# Shaping a minibinder for a type VII secretion system-associated protein

The target is a type VII secretion system-associated protein from Actinomycetes, or possibly one domain of it. Its site combines an exposed strand edge with a largely nonpolar surface bordered by helices and loops.

Target sequence: MSEDQWVLLVDPAWHPESTADGAEVPSPPPQAVVGGWLARADGSVSRFEPNPSYEPAAEDSPTDPLDAVLRLSARDEADFDQLAAVFRESAFAVAVDTDKAPLIAPSPDNIPCLLVTTAPAHRRRVRAAGWRPAGPVDLVRLLNEYDGVDLLLNPGAPGCLRLLADSVEEIMR

Starting 64-residue minibinder: MQRYLKGISRSDGLITFTFREVDDDDSSKSREVTITVPEEEAENLMETLSILPDNYEIILVTLQ

Backbone model:
């Protein structure tokens, strides 16, 4: 039987150093790997899995597909259907306080929001005691526990976006 | 040894990803390695490639 295999996405800013004898193409370091997809022996393929060790080499390097779409959306170069499609297949981390409860904080336009990141590289922009992994369904559940709270994706990042709670429900219906 | 994405093709509801593997000791020697999956299984991967700039390198790694 065939083996499971990773299809890995490598940051374009990483450049292999010259090999002395030209014998081998150097492998990228772990921090240059954005993430990947697991292609299983049975023919199934996973959703994109961000690499927790990824360190973007450039300010303009997206950390994951949703960050990429968020950056496009900030420039009016992506539509809601494209955002929704990628959102459904994404993984998140929710900021939590010292009691491990979801952190609610105002957006730049002063709306109470759950603070959520798409990859570890964005966490440095948020003052939080910790982070809780979440899927998109978990985000719907959390938003339903609060009245008047929206979702703030990648606070302070180039692709920072506030999604209305109703929009998140529509994406996940 | 590293396997870099060379091409993508579609046929009969399947998508085939072709990778080039270059011999560590002899750069003039290479071979192709393929993975073939149903189109519906590759939807997330193909959507991601469509939204990313085309200068991203794609490599294939077999887990041990």
């Amino acid at each position: 039987m065939s083996e499971d295999q990773w299809v890995l996405l490598v940051d374009p800013a990483w450049h292999p150093e010259s090999t002395a004898d030209g014998a081998e193409v150097p492998s990228p370091p772990p921090q240059a790997v954005v993430g990947g997809w697991l292609a299983r022996a049975d023919g199934s393929v996973s959703r994109f899995e961000p690499n927790p060790s990824y360190e973007p080499a450039a300010e303009d390097s997206p950390t994951d597909p949703l960050d990429a779409v968020l950056r496009l959306s900030a420039r009016d170069e992506a539509d809601f259907d494209q955002l929704a499609a990628v959102f459904r297949e994404s993984a998140f981390a929710v900021a939590v306080d010292t009691d491990k409860a979801p952190l609610i904080a105002p957006s730049p336009d002063n709306i109470p929001c759950l603070l959520v990141t798409t990859a570890p590289a964005h966490r440095r922009r948020v003052r939080a005691a910790g982070w809780r992994p979440a899927g998109p369904v978990d985000l719907v559940r959390l938003l339903n526990e609060y009245d008047g709270v929206d979702l703030l994706l990648n606070p302070g990042a180039p692709g920072c976006l506030r999604l209305l709670a109703d929009s998140v429900e529509e994406i996940m219906r | 040894m590293q396997r870099y994405l060379k091409g993508i093709s579609r046929s009969d509801g399947l998508i085939t990803f072709t990778f080039r593997e270059v011999d560590d000791d002899d750069s003039s020697k290479s071979r192709e390695v393929t993975i073939t999956v149903p189109e519906e299984e590759a939807e997330n991967l193909m959507e991601t490639l469509s939204i990313l700039p085309d200068n991203y390198e794609i490599i294939l790694v077999t887990l041990q």

All structures and binding outcomes here come from computational prediction, with nothing measured.

At the start, binder strand 4 pairs with the backbone of target W6, L8 and V10, while binder helix 1 lies across target W37 and P65. Each candidate makes one or more swaps in the parent sequence, the best binder so far, and is compared with it.

## Helix 1 and the flanking strands

The first candidate, Q2Y/E41Q/T48N/I59W, has higher predicted affinity and becomes the parent sequence. Binder Y2 adds a hydrogen bond to the backbone of target V25, and binder Q41 keeps the glutamate's bond to the backbone of target V45. Binder N48 gains a hydrogen bond to target W37, and the large ring of binder W59 reaches target W14. Since the swaps arrive together, none can claim the gain alone.

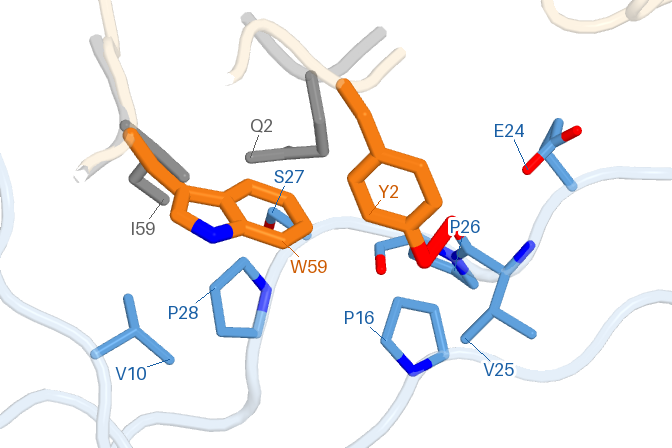
I59W and Q2Y near target V10 and V25 to P28, with old side chains in gray, new ones in orange and target residues in blue. The close-ups each come from a single predicted structure, whose polar contacts are dashed; the text goes by what most predictions agree on, which may be fewer bonds.

N44A is predicted to diminish binding. The helix 1 asparagine only grazes target W37, S46, R47, F48 and E89, and alanine retains just a faint touch on E89. Even these light contacts may add up to something useful.

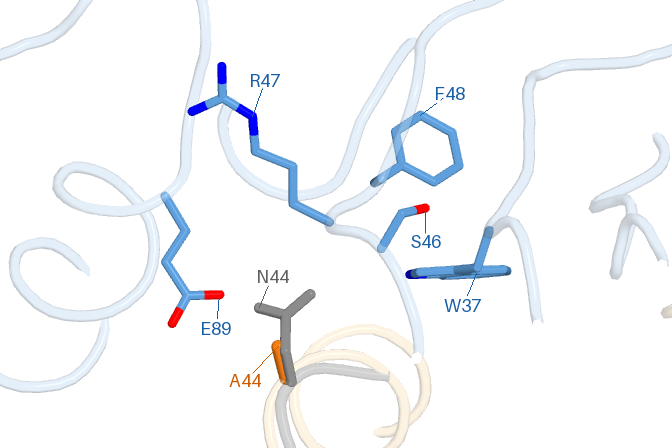
N44A beside target W37, S46, R47, F48 and E89.

With V37A, predicted affinity is much lower. The valine, on binder strand 3, rests against target G43 and V45, whereas the alanine candidate cannot be placed reliably on the target. Shortening the side chain probably removes an important nonpolar support.

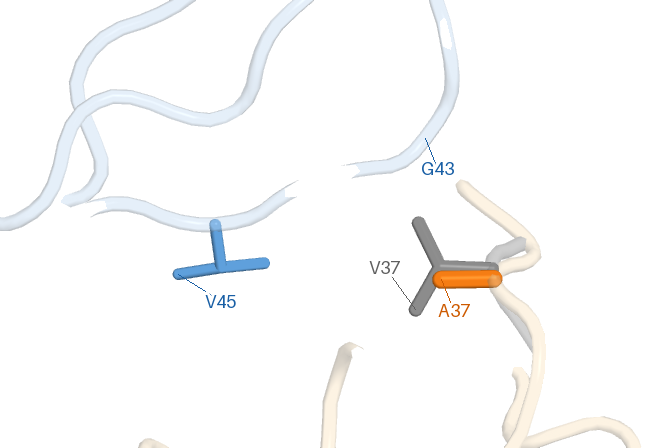
V37A next to target G43 and V45.

## The loop after helix 1 and its neighbors

Y56F is predicted to diminish binding sharply. Phenylalanine keeps this binder loop against target L9, P12 and V34 and even touches additional residues, but it lacks the hydroxyl that bonds to the backbone of target P62. The extra packing apparently cannot replace that bond.

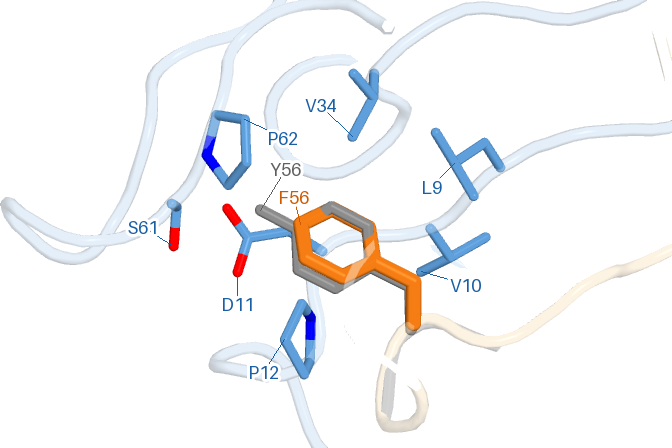
Y56F among target L9, P12, V34 and P62.

W59M is predicted to boost binding and is carried forward. Methionine preserves the backbone pairing with target L8 and the packing against target V10 and P28, while giving up target W14. A flexible chain may fit here more easily than a rigid ring, though the contacts alone do not explain the gain.

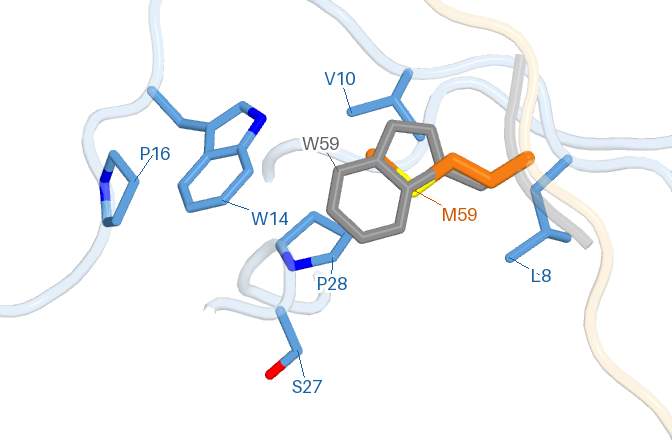
W59M with target L8, V10, W14 and P28.

Restoring the starting threonine through N48T gives much lower predicted affinity. Both side chains sit against target W37 and P65, but only asparagine hydrogen-bonds to the tryptophan. Binder N44 picks up a bond to that tryptophan instead, without rescuing the candidate, which suggests that position 48 supplies it from a better place.

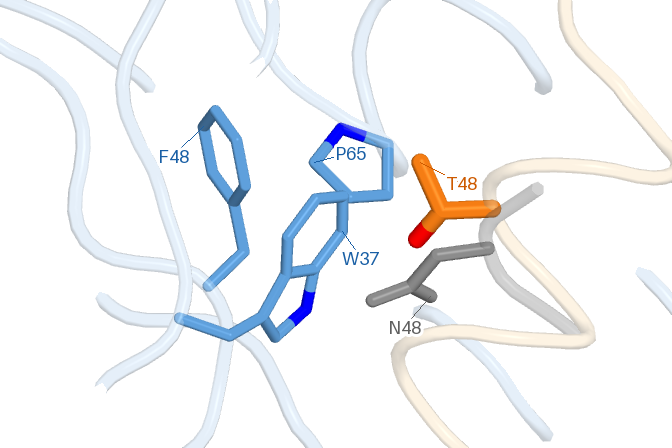
N48T against target W37, F48 and P65.

For Q41L/L45V/N55M/I58F, predicted affinity is far lower. In the parent sequence these positions meet target S44 and V45, W37, P12 and L9, respectively, but the candidate has no dependable bound arrangement. Losing the amide at binder position 41 or crowding strand 4 could contribute, and the effects cannot be separated.

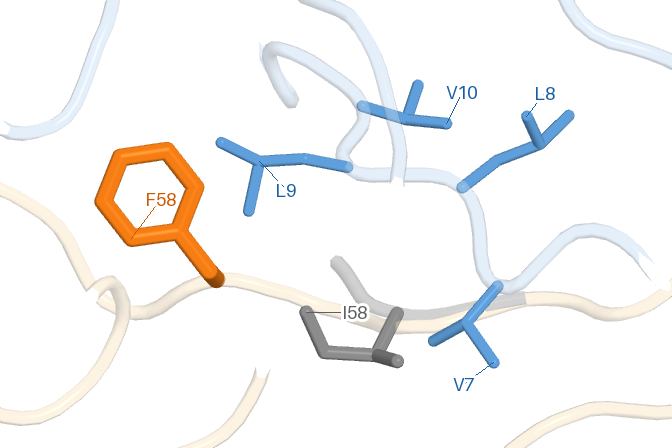
I58F near target V7 to V10, with the variant laid onto the earlier design's pose.

## The C-terminal tail, strand 3 and the helix face

L63I leaves predicted affinity essentially unchanged, so leucine stays. Isoleucine still touches target W6 and adds packing and a backbone hydrogen bond with target D4. The longer strand pairing brings no evident benefit in this candidate.

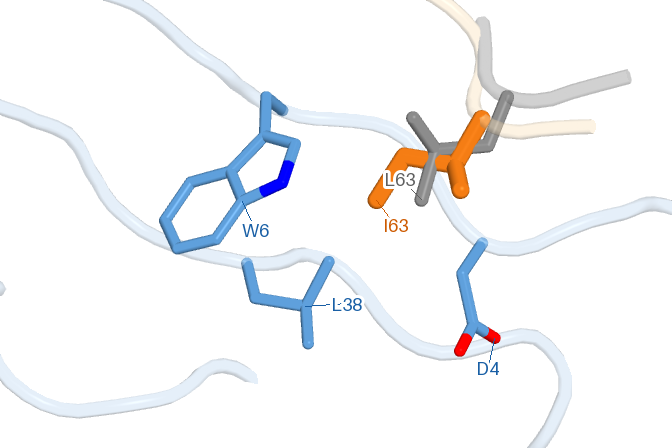
L63I beside target D4, W6 and L38.

V37H is predicted to diminish binding greatly. Valine's fit against target G43 and V45 gives way to an uncertain placement of the binder. With both a smaller residue and a larger, more polar one faring badly, this spot seems to need a nonpolar group of about valine's size.

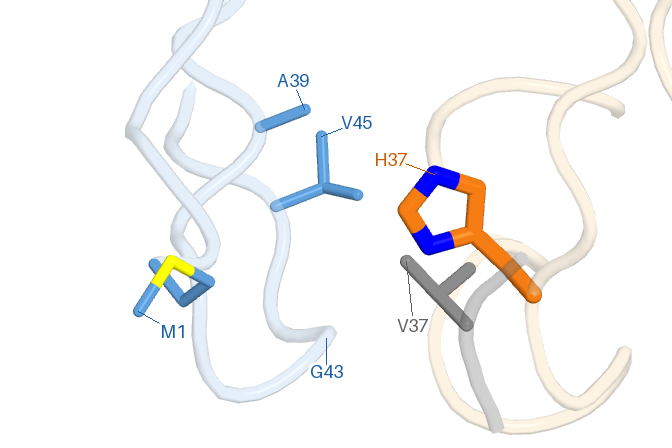
V37H among target M1, A39, G43 and V45.

Predicted affinity is also much lower with I51A. Isoleucine covers A68 and V69 on a target helix, a surface that alanine only skims. Binder Q41 loses its bond to target V45 as well, so the missing bulk may unsettle helix 1 along its length.

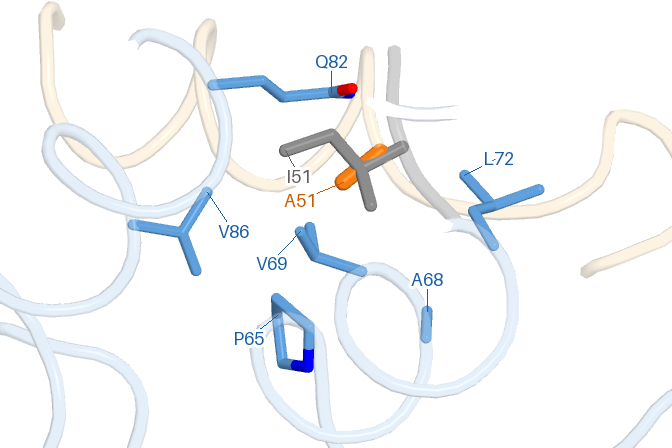
I51A facing target P65, A68, V69, L72, Q82 and V86.

The candidate I51M/L52I/N55Q/L63M has far lower predicted affinity. Binder M51 trades target A68 for Q82 and V86, and binder I52 no longer reaches target W37. Binder Q55 and M63 keep their predecessors' partners, target P12 and W6. The bond from binder Y56 to target P62 also disappears, a plausible cost that cannot be traced to any single swap.

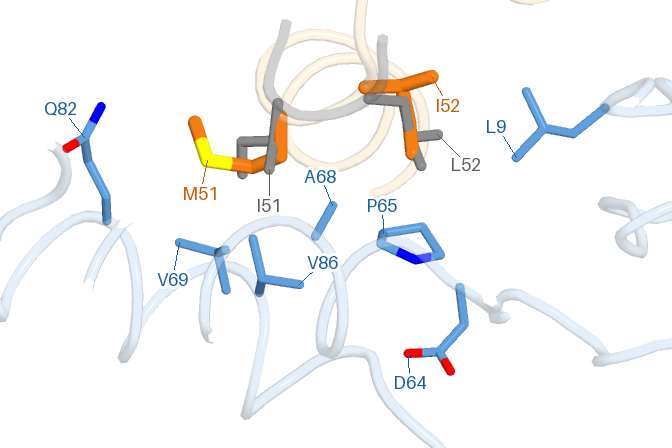
I51M and L52I near target L9, P65, A68, V69, Q82 and V86.

Q41M yields lower predicted affinity. Methionine still lies against target S44, but it has no amide to bond with the backbone of target V45. Binder V37 and P38 also leave target G43, and binder Y56 loses its hydrogen bond, suggesting that glutamine helps seat the binder.

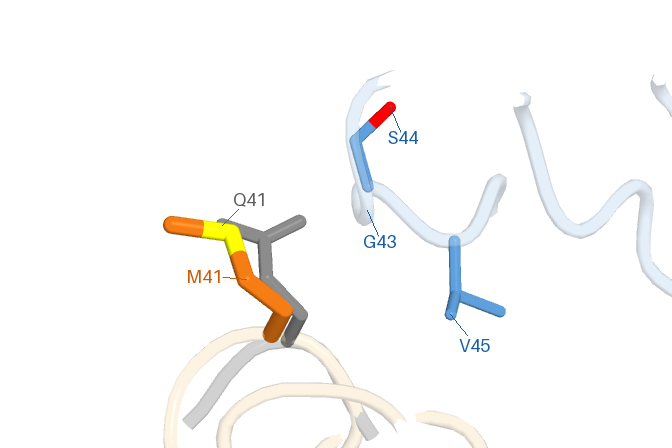
Q41M alongside target G43, S44 and V45.

L63A is predicted to boost binding and joins the parent sequence. Alanine gives up target W6 and pairs with the backbone of target D4, while target Q5 gains a backbone hydrogen bond from binder T62 and packing from binder I35. Isoleucine makes the D4 bond without benefit, so the advantage may lie in a small side chain letting the surrounding segment settle.

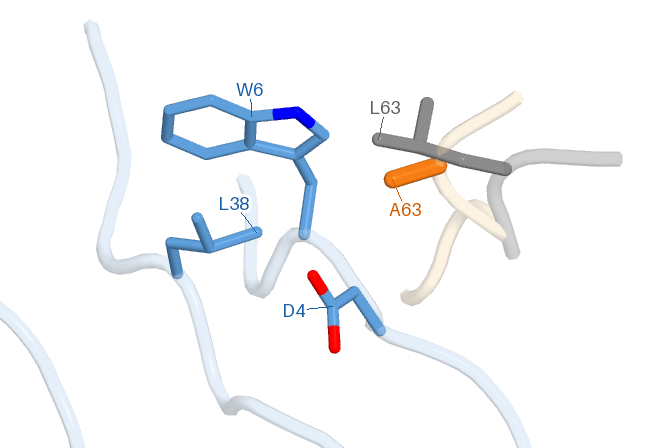
L63A beside target D4, W6 and L38.

## Around target W37 and P62

L45M makes little difference to predicted affinity and is not kept. Methionine touches target V7 and W37 just as leucine does, consistent with either nonpolar chain covering this patch adequately.

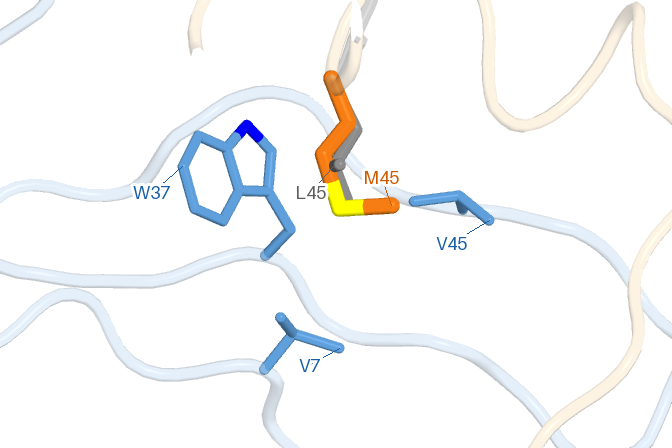
L45M with target V7, W37 and V45.

N48T, now made in the parent sequence carrying A63, is again predicted to diminish binding strongly. Packing against target W37 and P65 survives, but the hydrogen bond from position 48 does not, and binder L49 and L52 lose touch with the tryptophan. Asparagine may help hold these leucines over the ring.

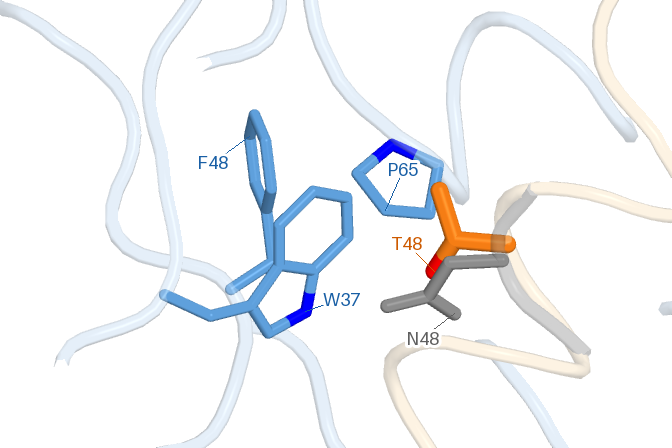
N48T next to target W37, F48 and P65.

P38K/L45H/L49V/Y56V has much lower predicted affinity, and no trustworthy complex emerges. In the parent sequence, binder P38 touches target G43, both leucines cover target W37, and the tyrosine bonds to target P62. Adding polarity while shrinking other side chains probably disrupts this face, although the individual costs are unknown.

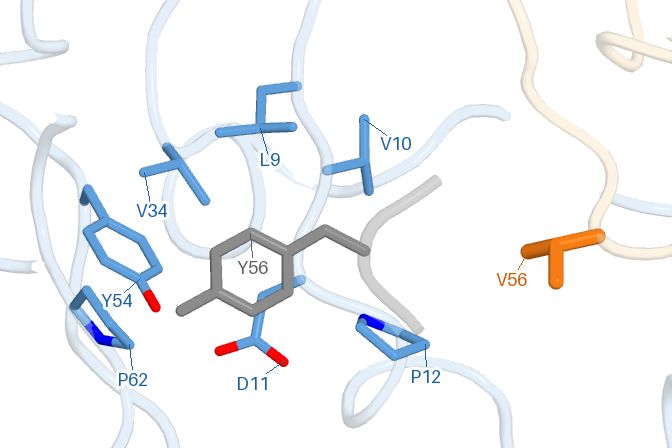
Y56V near target L9, P12, V34 and P62, with the variant laid onto the earlier design's pose.

Repeating Y56F in the current parent sequence gives lower predicted affinity. The ring keeps target L9, D11, P12 and V34, and contacts elsewhere hold steady. Its hydrogen bond to target P62 is replaced by simple packing against S61 and P62, which points more cleanly to the value of the hydroxyl.

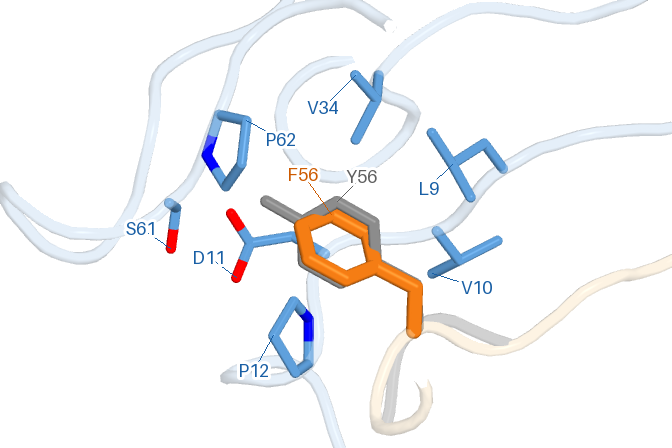
Y56F among target L9, D11, P12, V34, S61 and P62.

## Near the ends of helix 1

N55V is predicted to diminish binding substantially. The loop asparagine rests on target P12, whereas valine meets target A68 and L72, and binder N48 loses its bond to target W37. The nonpolar replacement may draw the binder into a less favorable position.

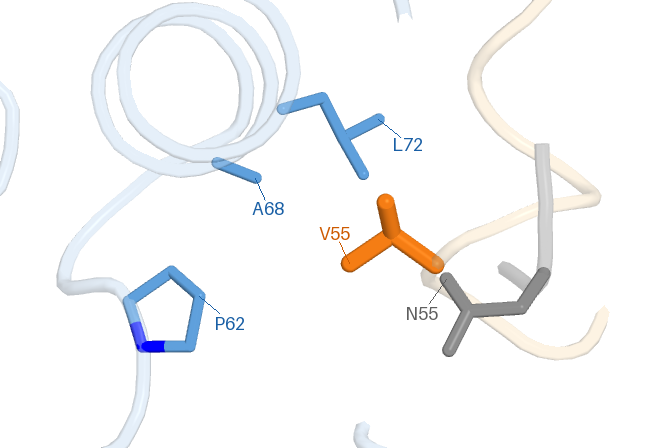
N55V near target P62, A68 and L72, with the old binder laid onto the new pose.

With A42G, predicted affinity is far lower. Neither residue makes a lasting contact with the target, yet target W37 loses its hydrogen bond with binder N48 and its packing with binder L52. Glycine favors helices less than alanine does, so a looser helix 1 is a plausible cause.

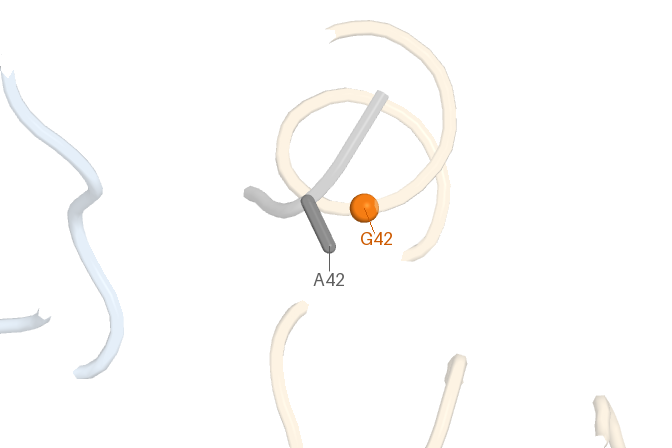
A42G in the binder, with no target residue close enough to be drawn.

## The whole interface

The best design overall is the one reached with L63A. It carries Q2Y/E41Q/T48N/I59M/L63A relative to the start, its predicted affinity is much higher, and its interface is modelled with confidence.

Final sequence: MYRYLKGISRSDGLITFTFREVDDDDSSKSREVTITVPEEQAENLMENLSILPDNYEIMLVTAQ

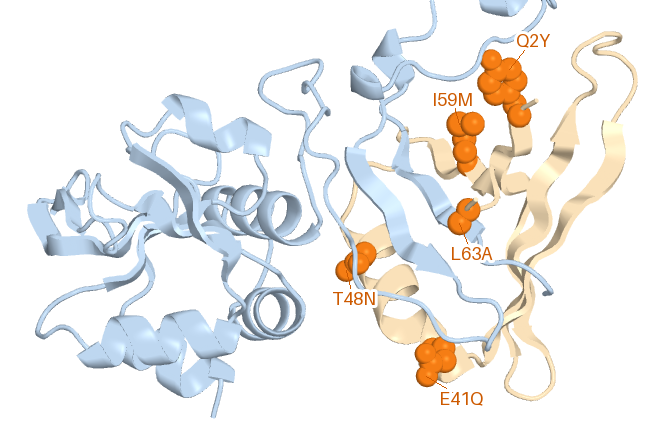
The final complex, with the target in pale blue, the binder in pale orange and side chains that differ from the start as orange spheres.

The predictions favor a binder whose positions 57, 59, 61 and 63 pair with the backbone of target V10, L8, W6 and D4. Methionine is preferred to tryptophan at 59, and alanine to leucine or isoleucine at 63. Binder Y2 covers the target loop from V25 to P28, though its own contribution is never isolated.

They also favor well-placed polar groups: binder Q41 for the backbone of target V45, binder N48 for target W37, and the hydroxyl of binder Y56 for the backbone of target P62. Around these, the binder does best with nonpolar side chains of suitable size, namely valine at 37, leucine or methionine at 45 and isoleucine at 51, while leucines 49 and 52 help cover target W37.

The changes to avoid, by these predictions, are removing those hydrogen-bonding groups, trimming binder positions 37, 44 or 51 to alanine, and placing histidine at 37, valine at 55 or glycine within the helix at 42.